Fitting an antibody Fv to a DUF1905 domain

The site combines two kinds of chemistry: leucines, prolines and a phenylalanine exposed on β-strands, and acidic and polar side chains nearby. A binder has to cover the nonpolar surface while leaving the polar groups with partners or access to water. The target is a DUF1905 domain-containing protein from the Bacteroidota/Chlorobiota group, and the binder is an antibody Fv with heavy (HC) and light (LC) chains, each numbered sequentially. All structures and binding outcomes here are computed, and none has been measured.

Target sequence: MEFDHAFLAPVLLTRGGMTPHKLPLPDSVAEALSDAPTRRMIGTINGEPFRQALHTSKTDGFQFLALSKARMKALDLEQGALVEVELSADPEPDRIDLGDELEAALATDAEARAVWDGLTPGLQRGIAYTVTSAKRAETRASRAADTVRRLREGTHERLKRRW

Starting design: VH: EVQLVESGGGLVQPKGSLKLSCAASGFTFSEYYMNWVRQAPGKGLEWVARILNEDNDYATYYADSVKDRFTISRDDSQSMLYLQMNNLKTEDTAMYYCVRPYDKSSRGNHPGYFKYWGQGTLVTVSA VL: DIQMTQSTSSLSASLGDRVTISCRASQDVGFFLNWYQQKPDGTVKVLIYYAFGLASGVPSRFSGSGSGTDYSLTISNLEQEDIATYFCQQSYSTNPTFGGGTKLEIK

Here is the predicted structure of the unmutated complex.
């Protein structure tokens, strides 16, 4: 076993039915992680790798992992399902995985690369995920090309949110 | 519509035996773990037993208070759950509920939460 | 076995009140904490599953909260049909256990 903590968690959707679904951490695990140098976690959910930051419930104070709609579907999960979680603090919290296709596309477009380098790490991770989440290499390549074009043009959907 | 109907309760003397039944309908019975929960008069709820589904070899589990005296069983072809109660004691006097969890199959022997309850059948163990 | 304690066995409140029922587990139950309502006629239904989940058909005036060993059920805007006994139950261990119950009466 490679990860520091393992626990069973129920899949929750909090009051109001708002997304995302949550995997709450037991208080004992959250306390053990309170001294970690980062809130970014690496591990598995029912054996499927994940890498994300812990969130804190504003109203209830517990810590949780967010479950995207894509992950819910990939793992065939619904609210109330039980999942096994393994996790540790991410040893490389600042590393951003671009994937081969996006890295190659950015290498060939200096204007898009300049826009990319000016983005926050959170935006970079979000945009990279839209490419790397595709299962097929041809889809990843197509999305990488589209991403680079939209970065150059200032039209990527993730760039539209913010005042 | 999920329905659970218990029967077989009654008056029995200490050290006697009784067999409870629960007729299930409105769902695919064979896919679910099934439970018995009881409530002594004026007392709280107490889980009694669980039987898993065929995929989990119909494994059975019991509360310590009834272990070796009670036997939970099921007949998937008739959608029936049973509780054979032997060597009954006065403290076994209770309303007995047939209970189904929400999840079709809990992971391993996880009990889940109890979504569907029958109306109960009363067992009275009295000299 | 995990012991479940509801320190208040009986509670009296007025229509429209907000009431909170507490439940303590003898160990961390990892959000596997459920709440049930038993009406005076003996019928039982689940209200809250896994600490926060509102069961289907349950009014939104019911809510759950808590973590670790301490959990609560809150009823806002108390109504006449809320006269019942409320039980917490842990489903963390393979032998689920219930609290002793809190009987709610309306004065």
């Amino acid at each position: 076993m490679e990860f520091d903590h393992a626990f069973l968690a129920p899949v929750l959707l909090t009051r109001g039915g708002m997304t995302p679904h949550k995997l709450p951490l037991p208080d004992s695990v959250a306390e053990a992680l309170s001294d970690a140098p980062t809130r970014r976690m690496i591990g598995t959910i029912n054996g499927e790798p994940f890498r994300q930051a812990l969130h804190t419930s504003k109203t209830d104070g517990f810590q949780f992992l967010a479950l995207s709609k894509a992950r819910m579907k990939a793992l065939d999960l619904e609210q109330g399902a039980l999942v096994e979680v393994e996790l540790s603090a991410d040893p490389e919290p600042d590393r951003i995985d671009l994937g081969d296709e996006l890295e190659a596309a950015l290498a060939t477009d200096a204007e898009a690369r300049a826009v990319w380098d000016g983005l926050t790490p959170g935006l970079q991770r979000g945009i990279a995920y839209t490419v790397t989440s595709a299962k097929r290499a041809e889809t990843r390549a197509s999305r990488a090309a589209d991403t680079v074009r939209r970065l150059r043009e200032g039209t990527h959907e993730r760039l539209k949110r913010r005042w | 519509e999920v329905q659970l109907v218990e029967s077989g309760g009654g008056l029995v003397q200490p050290k006697g035996s009784l067999k409870l039944s629960c007729a299930a309908s409105g769902f695919t019975f064979s896919e679910y773990y099934m439970n018995w929960v009881r409530q002594a008069p004026g007392k709280g709820l107490e889980w009694v037993a669980r039987i898993l589904n065929e995929d989990n070899d119909y494994a059975t589990y019991y509360a310590d208070s009834v272990k070796d005296r009670f036997t939970i069983s099921r007949d998937d072809s008739q959608s029936m759950l049973y509780l054979q109660m032997n060597n009954l004691k006065t403290e076994d006097t209770a309303m007995y509920y047939c209970v189904r969890p929400y999840d079709k199959s809990s992971r391993g022997n996880h009990p889940g939460y109890f979504k569907y309850w029958g109306q109960g059948t009363l067992v009275t163990v009295s000299a | 076995d995990i012991q479940m304690t509801q320190s208040t066995s009986s509670l009296s409140a007025s229509l429209g009140d907000r009431v909170t029922i507490s439940c303590r587990a003898s160990q961390d139950v990892g959000f596997f904490l459920n709440w049930y309502q038993q009406k005076p006629d003996g019928t039982v239904k689940v209200l809250i599953y896994y600490a926060f989940g509102l069961a289907s058909g349950v009014p939104s005036r019911f809510s759950g909260s808590g973590s670790g060993t301490d959990y609560s059920l809150t009823i806002s805007n108390l109504e006449q049909e809320d006269i019942a006994t409320y039980f917490c139950q842990q489903s963390y261990s393979t032998n689920p256990t219930f609290g002793g119950g809190t009987k709610l009466e309306i004065k």

In the starting model, LC Phe31, Phe32, Tyr50 and Phe52 cover the nonpolar face, while HC Arg107 and His110 lean on target Leu82. LC Tyr49 and Ser67 hydrogen-bond to target Gln79 and Asp27, respectively. Each round modifies the best design so far and is compared with it.

Round 1. Replacing LC Tyr50 with Phe is predicted to be neutral. Either ring in this CDR-L2 position rests on target Pro10, Gly80 and Leu82, so the hydroxyl seems dispensable. A hydrogen bond appears between HC Tyr102 and target Glu78 without a net benefit, and Tyr50 stays.

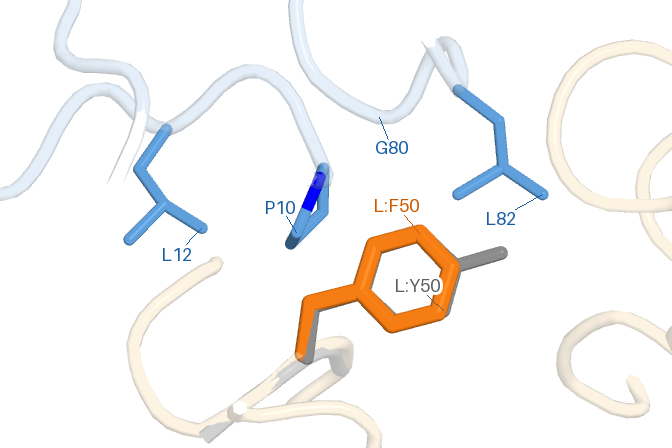
LC Tyr50 to Phe beside target Pro10, Leu12, Gly80 and Leu82, with the old side chain gray, the new one orange and the target blue. Throughout, dashed lines are the polar contacts of just the one model drawn; a bond that most other predictions lack is treated as absent in the text.

Round 2. HC His110 to Asp, together with LC Gly30 to Glu, is predicted to be strongly deleterious. His110, in CDR-H3, lay against target Leu82, while Gly30, in CDR-L1, only grazed Pro10. The variant cannot be placed reliably on the target. A carboxylate is a poor neighbor for leucine, but this round cannot separate the two replacements, and both are dropped.

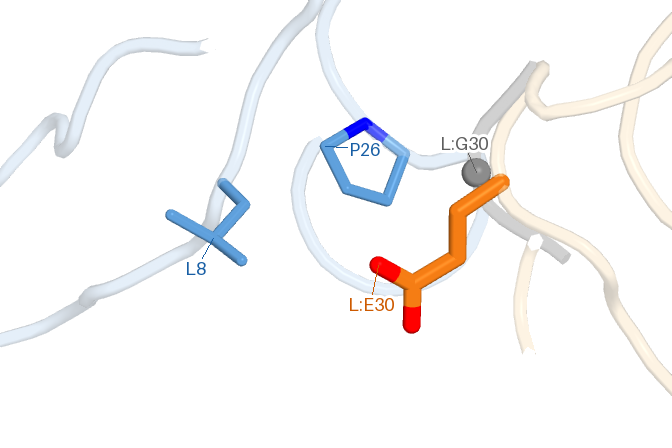
LC Gly30 to Glu, shown with target Leu8 and Pro26.

Round 3. With LC Asp28 changed to Leu, the Fv is predicted to bind much more weakly. This CDR-L1 aspartate only brushed target Pro26, Asp27 and Ser28, and the variant has no dependable pose. Such light contact hardly explains the loss, though leucine may suit this polar helical edge poorly. Asp28 is retained.

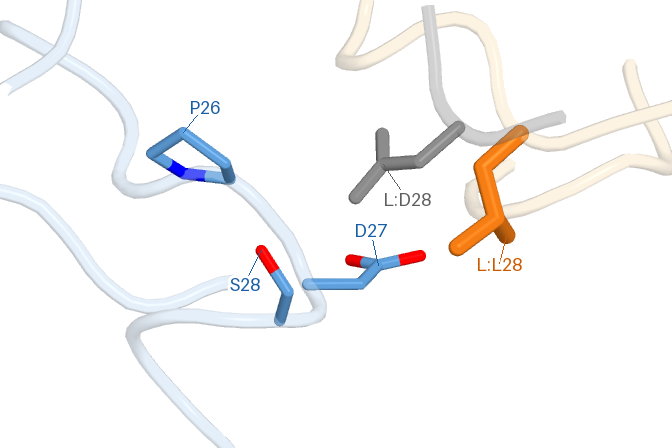
LC Asp28 to Leu near target Pro26, Asp27 and Ser28.

Round 4. HC Asp103 to Ser is predicted to be deleterious. The aspartate makes only glancing contact with target Gly80, and the serine variant's placement is uncertain. The contacts offer no explanation; perhaps Asp103, which stays, helps shape CDR-H3.

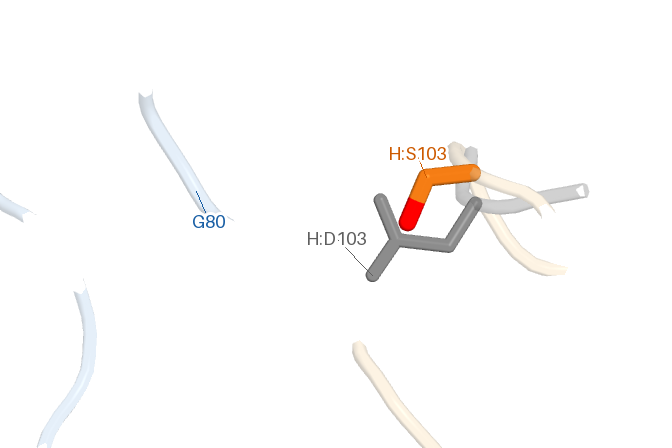
HC Asp103 to Ser next to target Gly80.

Round 5. Weaker binding is predicted when LC Phe52 becomes Asp. The CDR-L2 ring lay across target Leu12, Asp60 and Phe62, and no reliable pose emerges without it. Aspartate would remove nonpolar cover and bring a negative charge toward Asp60, either of which could hurt. It is not kept.

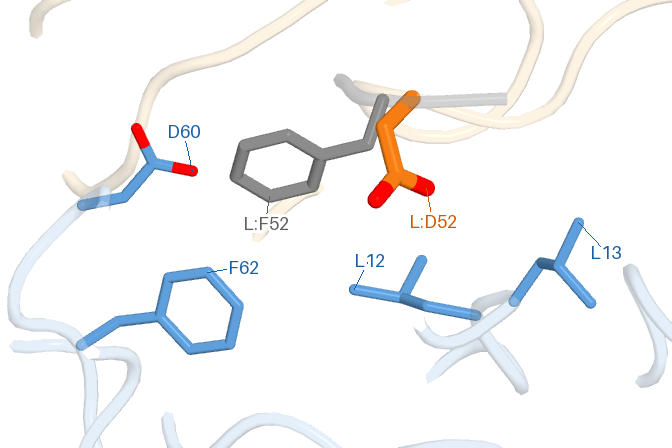
LC Phe52 to Asp among target Leu12, Leu13, Asp60 and Phe62.

Round 6. LC Phe31 to Ile is predicted to be strongly deleterious and is discarded. From CDR-L1, the phenylalanine contacts target Pro24 and Phe62, whereas the isoleucine variant finds no convincing position. Proline and aromatic rings pack well against a flat aromatic face, which a short, branched side chain probably cannot imitate.

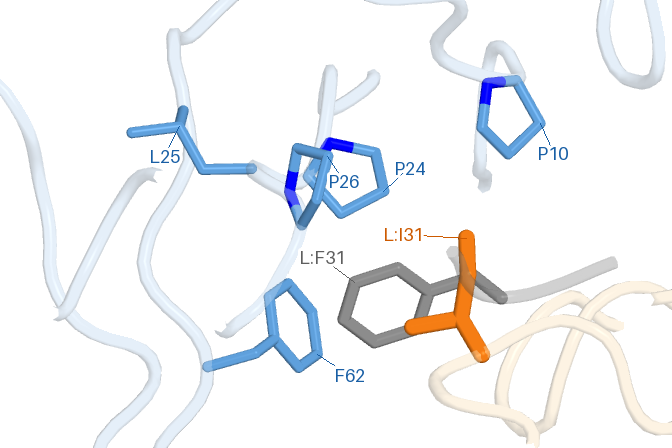
LC Phe31 to Ile with target Pro10, Pro24, Leu25, Pro26 and Phe62.

Round 7. Combining LC Phe31 to Tyr with LC Phe52 to Asp gives a design predicted to bind far more weakly. Both original rings touched target Phe62, and the new complex is too uncertain to read. The loss exceeds that from Asp52 alone, hinting that a hydroxyl at position 31 is unwelcome, although tyrosine is not tested by itself. Neither is kept.

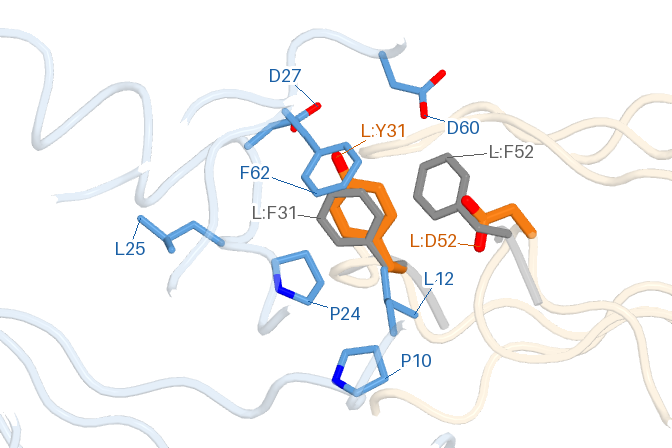
LC Phe31 to Tyr and Phe52 to Asp, with target Pro10, Leu12, Pro24, Asp60 and Phe62.

Round 8. For LC Phe31 to Met, the prediction is weaker binding, though less severely so than with isoleucine. Again no trustworthy pose forms. Flexible methionine may follow the surface of target Pro24 and Phe62 somewhat better, but it still lacks the ring. Phe31 remains.

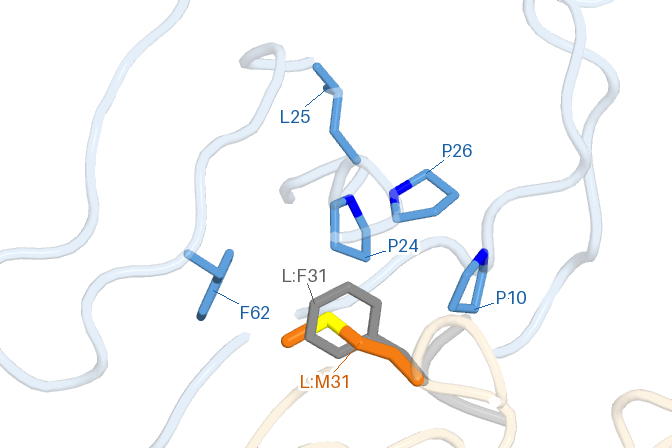
LC Phe31 to Met beside target Pro10, Pro24, Leu25, Pro26 and Phe62.

Round 9. HC Pro111 to Tyr, paired with LC Phe52 to Tyr, is predicted to be beneficial. Tyr52 keeps the contacts with target Leu12, Asp60 and Phe62, and its hydroxyl plausibly suits the aspartate. Position 111, in CDR-H3, has no persistent target contact before or after. Nearby, HC Tyr102 gains hydrogen bonds to target Glu78 and the Gln79 backbone and packs against Gly80, while LC Phe31 leaves target Phe62 and LC Phe32 leaves Leu8 and Ala9. Neither replacement can be credited alone, and both enter the best design so far.

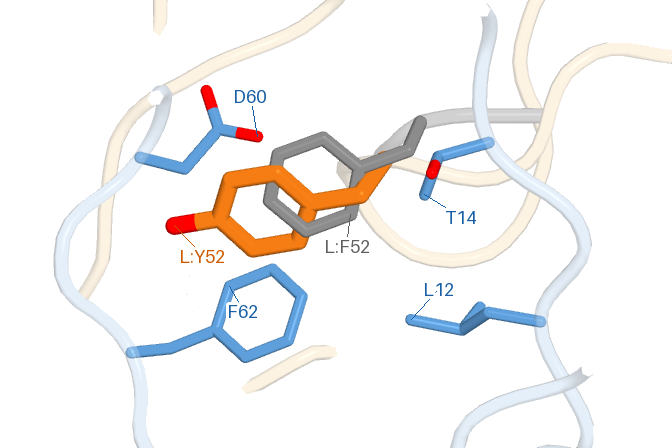
LC Phe52 to Tyr with target Leu12, Thr14, Asp60 and Phe62.

Round 10. Changing LC Phe31 to Val is predicted to weaken binding. The ring now spans target Pro10, Pro24, Leu25 and Pro26, but valine reaches only the first two. LC Tyr49 also loses its hydrogen bond to target Gln79. Reduced coverage is a likely cost, and Phe31 is retained.

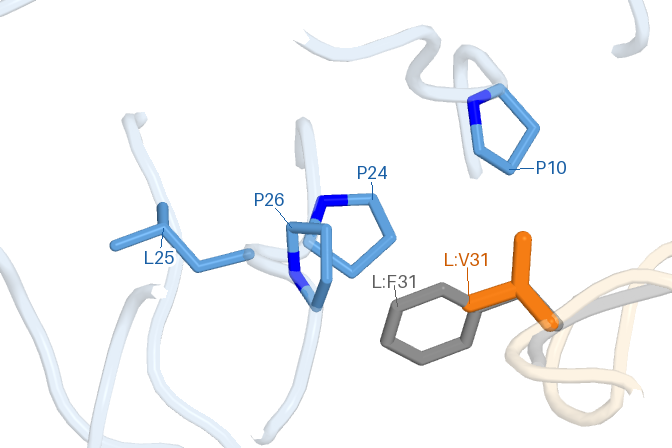
LC Phe31 to Val against target Pro10, Pro24, Leu25 and Pro26.

Round 11. LC Phe31 to His plus LC Tyr52 to Glu is predicted to be strongly deleterious. The Fv shifts, and His31 trades target Leu25 and Pro26 for Leu12 and Phe62. Glu52 gives up the tyrosine's packing and forms a salt bridge with target Lys22, but sits close to the like-charged Asp60. HC Tyr102 loses its new contacts too. The salt bridge apparently cannot offset these changes, and the pair is rejected.

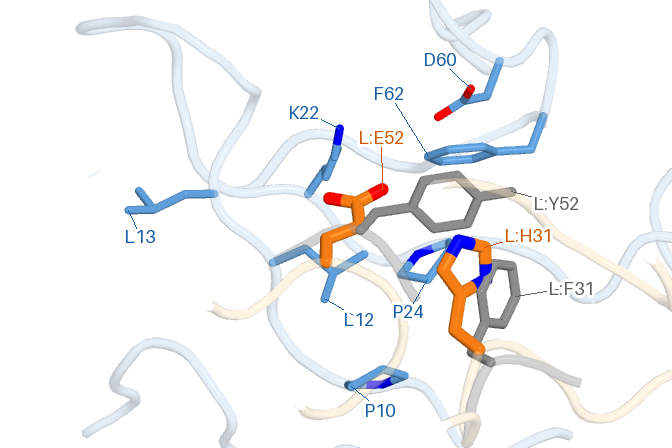
LC Phe31 to His and Tyr52 to Glu, with target Pro10, Leu12, Lys22, Pro24, Asp60 and Phe62.

Round 12. With LC Gly30 to Glu alone, the design is predicted to bind more tightly. Glycine had no lasting contact here, whereas glutamate lies against target Pro26, presumably through its methylenes. The pose moves: LC Phe31 regains target Phe62 and LC Tyr52 reaches Thr14, while HC Tyr102 lets go of Glu78, Gln79 and Gly80. Glu30 is carried forward. This casts suspicion on HC Asp110 in round 2, although the background has since changed.

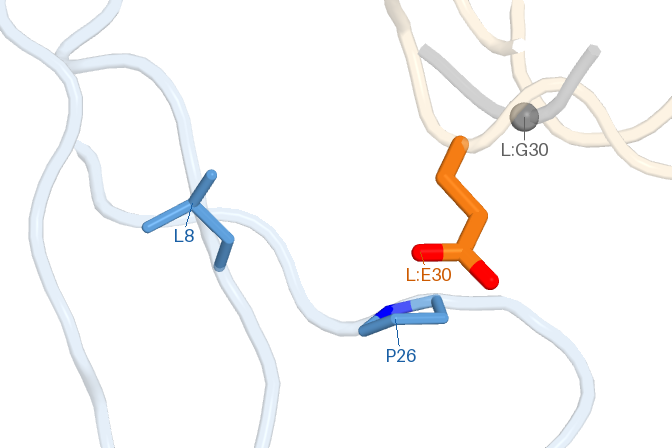
LC Gly30 to Glu near target Leu8 and Pro26.

Round 13. LC Leu54 to Ser leaves predicted binding essentially unchanged. Both side chains merely skim target Gln79, so this CDR-L2 position appears peripheral. Leu54 stays.

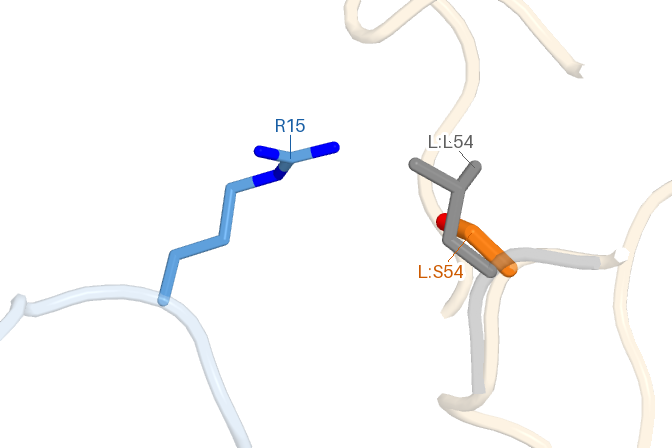
LC Leu54 to Ser, shown with target Arg15.

Round 14. Much weaker binding is predicted for LC Phe31 to Val with LC Tyr49 to Trp. Phe31 covered target Pro10, Pro24 and Phe62, while the framework tyrosine by now scarcely met Gln79 and Gly80. The variant has no well-defined pose. Valine was already unfavorable, and bulky tryptophan may add to the cost, but its share is not isolated. Both are dropped.

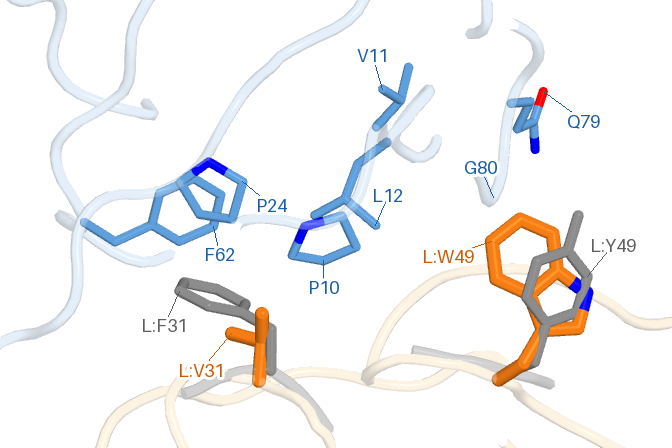
LC Phe31 to Val and Tyr49 to Trp, with target Pro10, Pro24, Phe62, Gln79 and Gly80.

Round 15. LC Tyr92 to Leu is predicted to be beneficial. Neither residue at this CDR-L3 position holds a contact with the target, so the effect is probably indirect. LC Asp28 gains a hydrogen bond to the backbone of target Ser28, and the LC Gly68 backbone gains one to target Asp27. The smaller side chain may let neighboring CDR-L1 settle differently. Leu92 joins the best design so far.

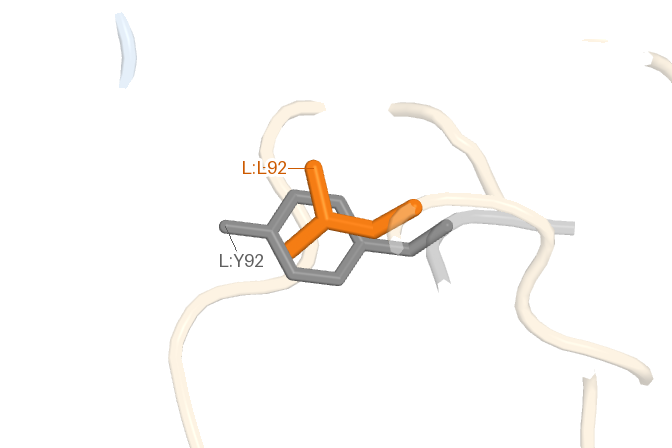
LC Tyr92 to Leu, with no target residue close enough to be drawn.

Round 16. Replacing both LC Phe31 and LC Phe32 with Leu is predicted to be strongly deleterious. The first ring covered target Pro10, Pro24 and Phe62, and the second Leu8 and Leu82; with leucines, no credible pose remains. Hydrophobicity alone seems insufficient, though the pair does not establish that position 32 needs a ring. Both phenylalanines stay.

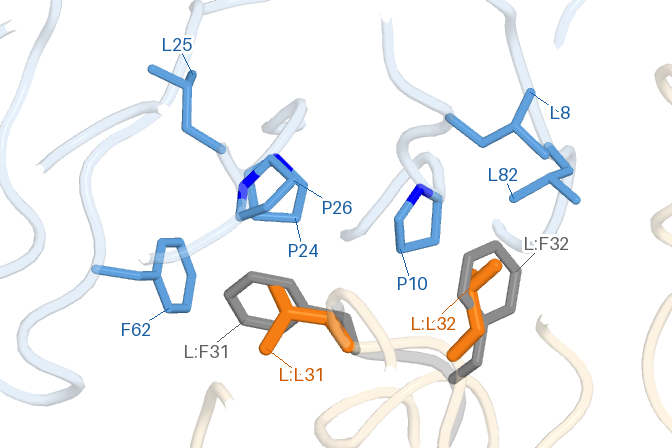
LC Phe31 to Leu and Phe32 to Leu, with target Leu8, Pro10, Pro24, Phe62 and Leu82.

The best design overall comes from round 15 and carries HC Tyr111 and LC Glu30, Tyr52 and Leu92. It is predicted to bind much more tightly than the start, with moderate confidence in the modelled interface.

Final design: VH: EVQLVESGGGLVQPKGSLKLSCAASGFTFSEYYMNWVRQAPGKGLEWVARILNEDNDYATYYADSVKDRFTISRDDSQSMLYLQMNNLKTEDTAMYYCVRPYDKSSRGNHYGYFKYWGQGTLVTVSA VL: DIQMTQSTSSLSASLGDRVTISCRASQDVEFFLNWYQQKPDGTVKVLIYYAYGLASGVPSRFSGSGSGTDYSLTISNLEQEDIATYFCQQSLSTNPTFGGGTKLEIK

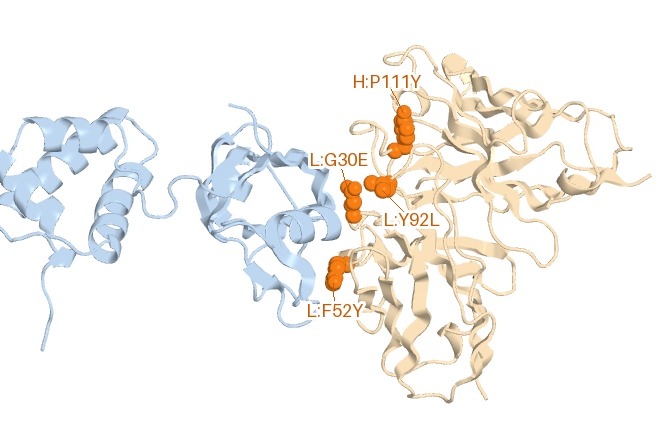
The final complex, with the target pale blue, the binder pale orange and side chains that differ from the start as orange spheres.

On this target, the predictions favor aromatic cover over the nonpolar strands. LC Phe31, on target Pro10, Pro24 and Phe62, is the best-supported requirement, since every variant lacking it fares worse. LC Phe32 covers target Leu8 and Leu82, LC position 50 accepts Tyr or Phe, and LC Tyr52 combines packing on target Leu12, Thr14 and Phe62 with a hydrogen bond to Asp60.

Around that core, they favor polar partners. LC Asp28, Ser67 and the Gly68 backbone hydrogen-bond to the target's Asp27–Ser28 edge, and LC Glu30 rests on Pro26. HC Arg107, never varied, packs on target Leu8 and Leu82 and forms a salt bridge with Glu84, while HC His110 contacts Leu8. Away from direct contact, the models prefer Leu to Tyr at LC 92 and Asp to Ser at HC 103. They argue against aliphatic side chains at LC 31, leucine at LC 28, acids at LC 52 near target Asp60 and, less certainly, aspartate at HC 110.